# Substitutions in a minibinder directed at an Atopobiaceae flavodoxin

The starting design was a 68-residue minibinder that rested its fourth strand, adjoining loops and helix against a flavodoxin from Atopobiaceae. All structures and binding effects described here were computed, and none was measured.

Target sequence: MWFADSRPLPEDRHVCVIYLSRAGKALDAEGRPVEAEPSPASEAADTLERLLCDRLFSRRADGPHGRSLVMVNDVVEKDGMPLVHPDLPSILERYETIIVCAPVWDGHLARPIETALAQGGPHDFTGHAVWPVCTLADSTGTAADMARDLRRVCSGATVGEPLALLGEKGADFEPRLAAHLDGWLR

Starting binder sequence: GGFRYVAPVYNEAGEKKAELEVVRKGDVFIVNVKLLAEDAPLNIRRRFPEDDPEEVVALAFEFAQEFV

On the binder's fourth strand, Leu42 lay against target Val72, His85 and Leu88, while Arg45 formed salt bridges with target Asp46 and Glu49. On the helix, Phe63 met target Pro64, and Phe67 met target Ile91 and Arg94. Below, residues belong to the binder unless assigned to the target.

1. Given L42S/F63H/F67D, predicted binding was greatly diminished. No reliable pose emerged. Three hydrophobic interface residues had become polar or charged, which probably removed the packing against target Leu88, Pro64 and Ile91.

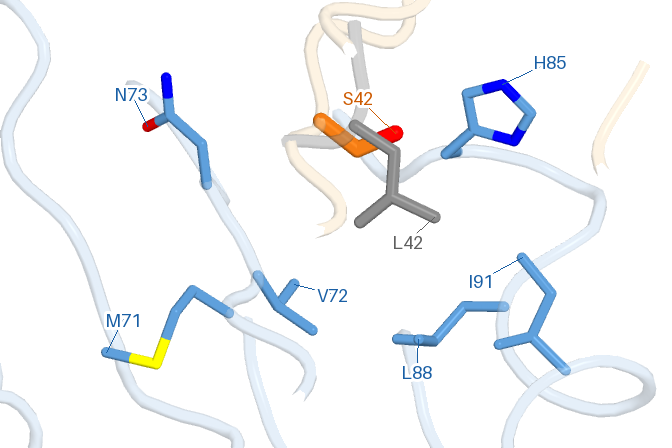
L42S is overlaid on the earlier pose near target Val72, His85 and Leu88, with the old side chain gray, the new one orange and target residues blue. Each close-up shows one of several predicted models, with close polar atoms joined by dashes; the text follows the consensus of the predictions, so the two can differ.

2. In the calculations, L42G/R47V/F48V appeared to compromise binding severely. The binder could not be placed with confidence. Glycine removed the Leu42 side chain, and valine could not reproduce the salt bridge from Arg47 to target Glu49. Phe48 had made no steady contact.

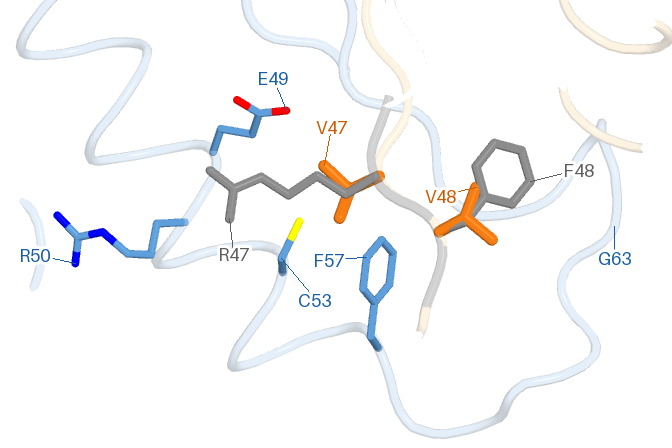
R47V/F48V is overlaid on the earlier pose near target Glu49, Cys53 and Phe57.

3. Applied to the working design, L35Y/R45V/F67I was predicted to disfavor binding. The pose was uncertain. Valine lacked the charge that had paired Arg45 with target Asp46 and Glu49, although reshaping the side chains facing target His85 and Ile91 may also have mattered.

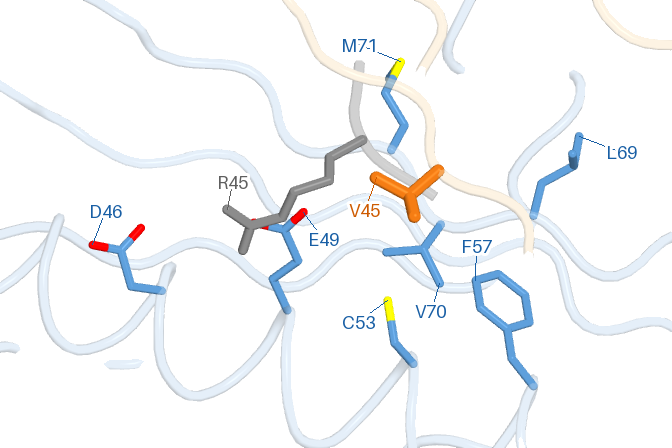
R45V is shown with target Asp46, Glu49 and Met71.

4. Judged against the working design, the L42D/R45Y/D51G variant's modelled hold was far looser. No dependable complex was found. Aspartate brought a charge to a largely nonpolar site, while the other substitutions removed the salt-bridge partners of target Asp46, Glu49 and Arg60.

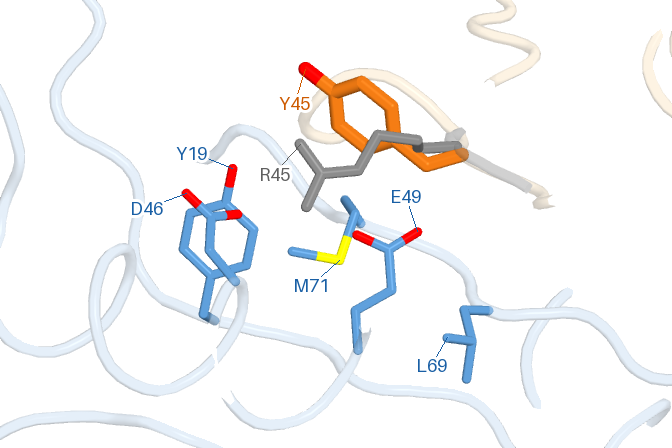
R45Y is overlaid on the earlier pose near target Tyr19, Asp46 and Glu49.

5. D39V/N43Q/R47H likely left predicted complex formation about the same and was not retained. Val39 kept the contact with target Leu83. His47 replaced the salt bridge to target Glu49 with a backbone hydrogen bond, and Leu42 lost target Leu88. Gln43 may have compensated by pairing its backbone with target Met71, which Asn43 had only grazed.

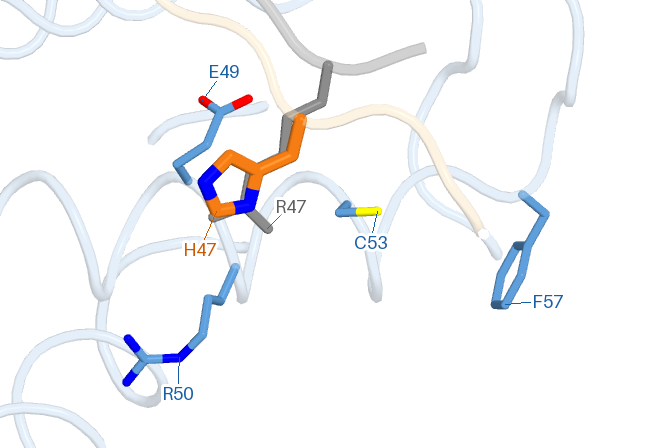
R47H is shown with target Glu49, Arg50 and Cys53.

6. As a result of A37S/N43T/I44T, much predicted affinity was lost. The pose was unresolved. Ala37 and Asn43 had made only marginal contacts, but Ile44 had rested on target Val70, a nonpolar partner that may have suited the smaller, more polar threonine poorly.

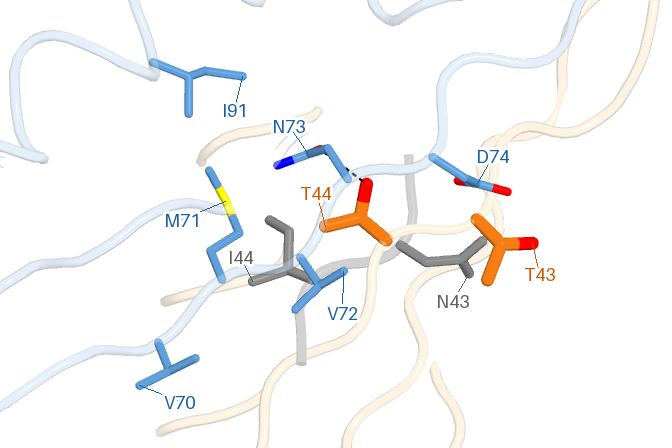
N43T/I44T is shown with target Val70, Met71 and Val72.

7. Given N43L/L59N/F67L, expected binding was essentially unaltered, and the starting design was kept. Positions 43 and 59 still only brushed the target. Leu67 lost target Arg94 but retained target Ile91, suggesting that this contact did not require an aromatic ring. Lys34 and Pro41 gained contacts with target Gly31 and Leu27, respectively.

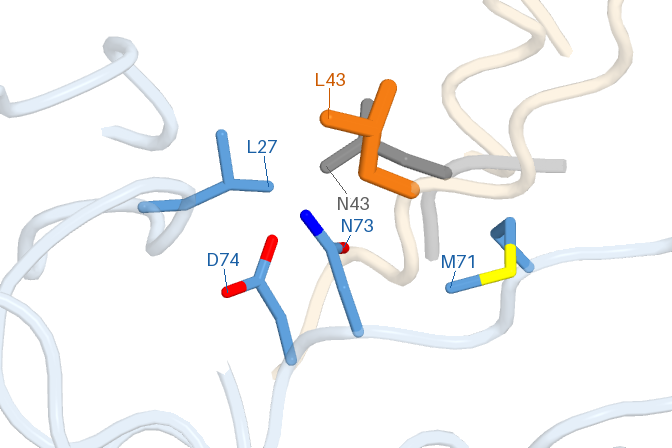
N43L is shown with target Leu27 and Met71.

8. In the calculations, L42Y/R45V/P49D appeared to weaken binding greatly. No convincing pose remained. Tyrosine may have been too bulky for the leucine site, and valine again withdrew the charge facing target Asp46 and Glu49. Pro49 had made little contact.

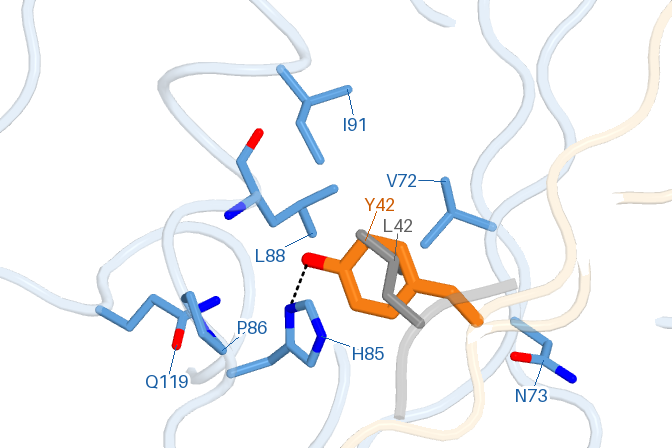
L42Y is shown with target Val72, His85 and Leu88.

9. A37S/D39Q/Q65H was predicted to favor binding strongly, and this variant became the working design. Ser37 settled against target His85, which alanine had scarcely reached. However, Gln39 drew away from target Leu83, His65 made no steady contact, and Glu66 lost its salt bridge to target Arg94. The contacts did not explain so large a gain, and A37S had not rescued variant 6.

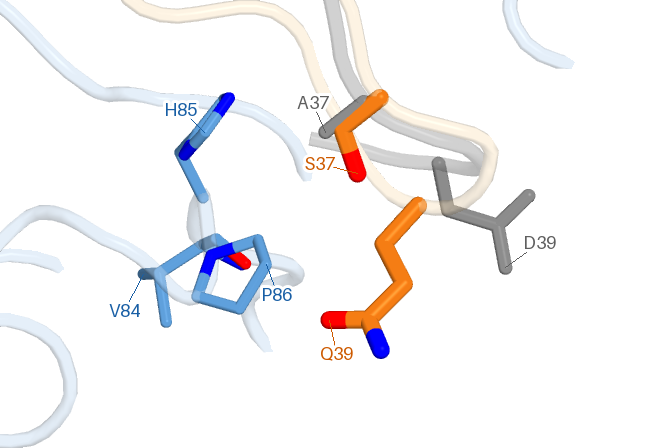
A37S/D39Q is shown near target Val84, His85 and Pro86, with the old binder overlaid on the new pose.

10. Against the new working design, the V28A/F48Y/A58R variant's modelled hold was firmer, and it was carried forward. Unlike Phe48, Tyr48 packed against target Phe57, a plausibly favorable aromatic pairing. Positions 28 and 58 stayed out of contact. The pose shifted, so that Asn43 paired its backbone with target Val72, Leu42 moved from that residue to target Met71, and Arg47 lost its salt bridge.

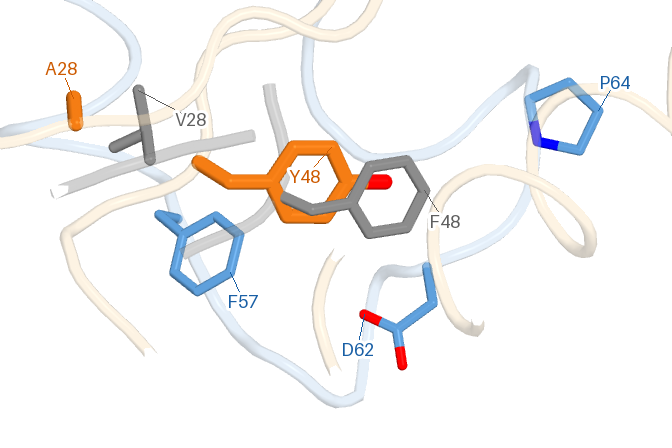
V28A/F48Y is shown with target Phe57, Asp62 and Pro64.

11. N32L/E38K/Q39D/V56A likely favored complex formation in the model and was adopted. The restored Asp39 regained target Leu83, while the other three positions made no steady contact. Elsewhere, Leu42 gained target Asn73, Leu59 gained target Pro64, and Ala40 lost target Val76. The benefit could not be assigned to one substitution.

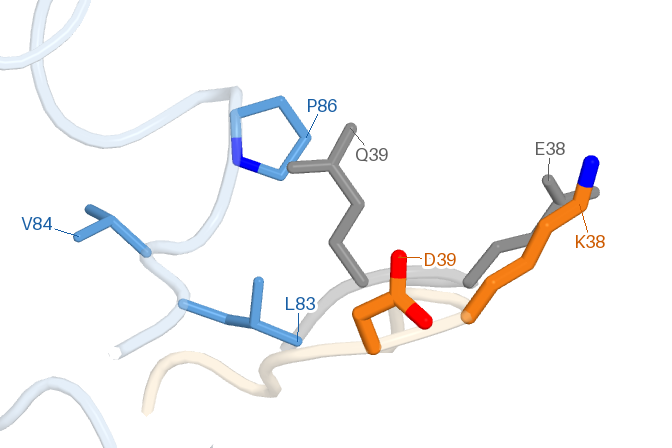
E38K/Q39D is shown with target Leu83, Val84 and Pro86.

12. As a result of D39S/A40V/L42V, computed affinity fell sharply. Ser39 released target Leu83, and although Val40 added target Val76, Val42 kept only target His85 among leucine's partners. The pose shifted, and Asn43 lost its hydrogen bonds to target Val72 and Asp74. Position 42 may therefore have needed leucine's reach as well as its hydrophobicity.

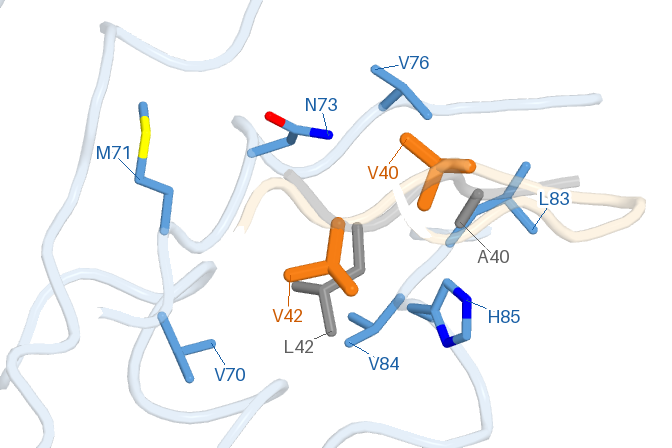
A40V/L42V is shown with target Met71, Val76 and His85.

13. Given L35A/L42R/E66V, expected binding was much diminished. The complex could not be modelled reliably. Alanine shortened a side chain that had met target His85, and arginine probably fitted poorly beside target Met71 and Leu88. Glu66 had made a backbone hydrogen bond with target Arg94.

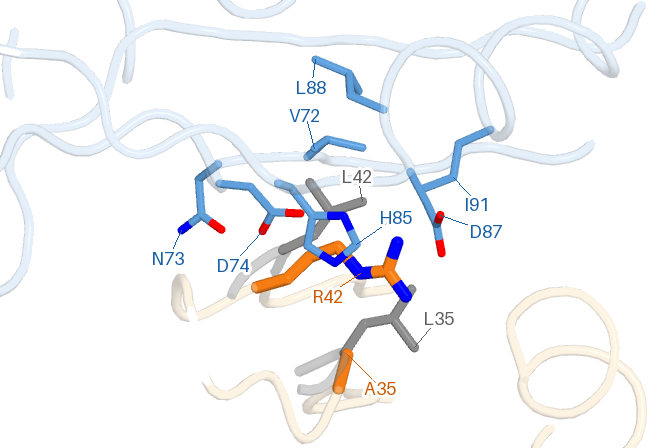
L35A/L42R is shown with target Asn73, His85 and Leu88.

14. In the calculations, L42G/R46Q/R47H appeared to compromise binding severely. Gly42 lost leucine's packing, and in a shifted pose Leu36 and Ser37 left target His85 while Ala40 left target Leu83. Gln46 exchanged target Gly66 and Ser68 for target Met71 and Tyr95, and His47 paired its backbone with target Val70. New hydrogen bonds along the strand apparently could not offset the lost leucine and loop contacts.

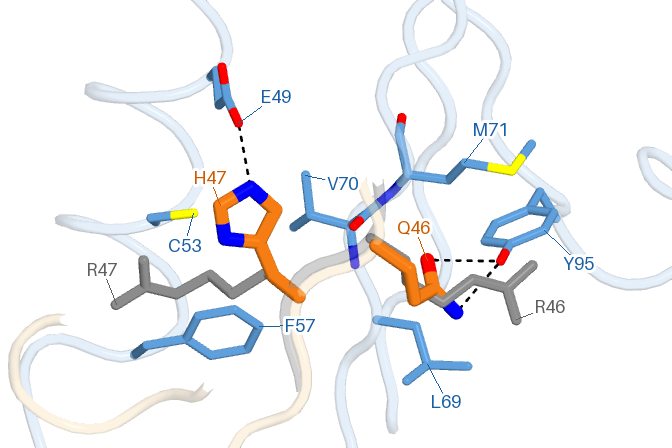
R46Q/R47H is shown near target Glu49, Val70 and Tyr95, with the old binder overlaid on the new pose.

15. Applied to the working design, L35D/L36V/N43H was predicted to disfavor binding strongly. No trustworthy pose resulted. Aspartate replaced a nonpolar partner of target His85, and histidine may have disturbed the hydrogen bonds of Asn43 with target Val72 and Asp74. Leu36 had bonded through the backbone, so valine's effect was unclear.

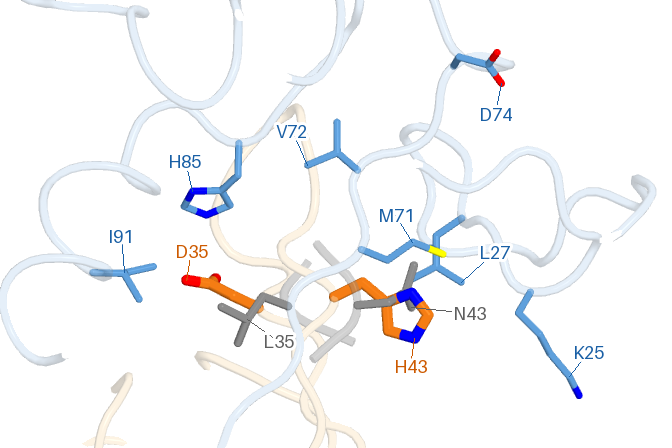
L35D/N43H is shown with target Val72, Asp74 and His85.

16. Judged against the working design, the L36G/R47Q/E66N variant's computed hold was far looser. The pose shifted, and Leu35, Gly36 and Ser37 all lost target His85, perhaps because glycine made the loop more flexible. Gln47 gave up target Glu49 and Arg50 while reaching target Phe57. Asn66 touched target Arg94 without the former hydrogen bond.

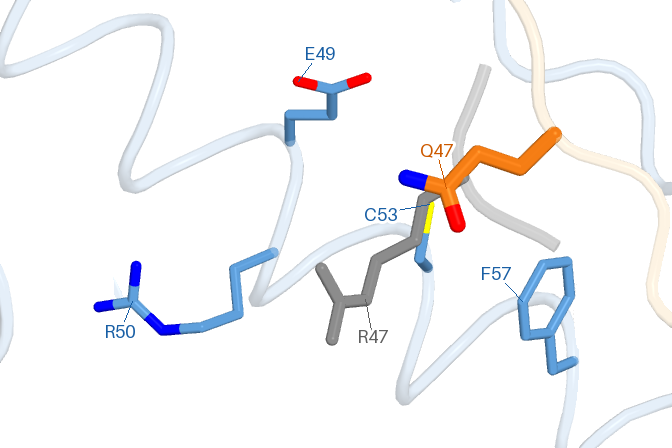
R47Q is shown with target Glu49, Arg50, Cys53 and Phe57.

17. L35K/F63K/E66M likely disfavored complex formation, by a wide predicted margin. The binder's placement was uncertain. Charged lysines were probably poor replacements for the hydrophobic side chains against target His85 and Leu69, and any effect of Met66 could not be separated.

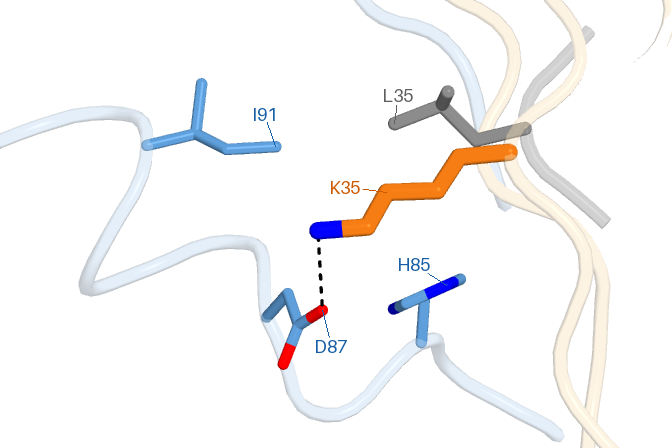
L35K is shown with target His85, Asp87 and Ile91.

The best design overall was variant 11, which differed from the start by V28A/N32L/A37S/E38K/F48Y/V56A/A58R/Q65H. It had a confidently modelled interface and was predicted to bind far better than the starting design.

Final binder sequence: GGFRYVAPVYNEAGEKKAELEVVRKGDAFIVLVKLLSKDAPLNIRRRYPEDDPEEAVRLAFEFAHEFV

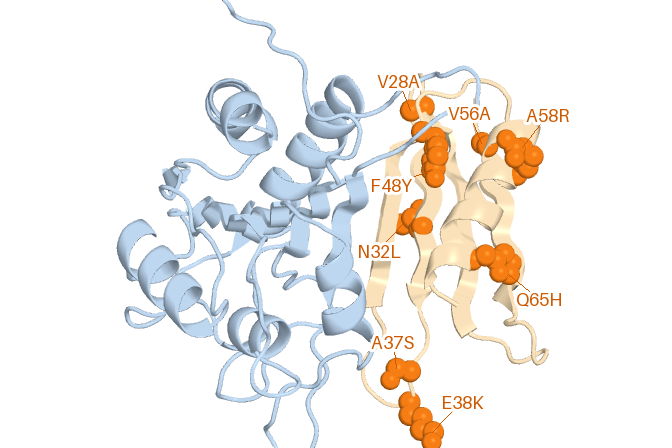
The final complex is shown with the target pale blue, the binder pale orange and side chains that differ from the start as orange spheres.

The predictions favored leucine at binder position 42, against target Met71, Asn73, His85 and Leu88. Every variant with a smaller, polar, charged or aromatic residue there fared far worse, although each carried other substitutions too. Along the same strand, they favored backbone pairing from positions 43 and 45 to target Val72 and Val70, and a positive Arg45 facing target Asp46 and Glu49. Tyr48 against target Phe57 accompanied a gain.

On either side of that strand, the favored design gathered Leu35, Leu36 and a small Ser37 around target His85, and set hydrophobic Phe63 and Phe67 on the patch formed by target Leu69 and Ile91. Positions 39, 43, 47 and 67 tolerated some change in the starting design. The predictions argued against replacing Leu42, removing the charge of Arg45, placing glycine at position 36, or introducing charges at positions 35, 63 and 67.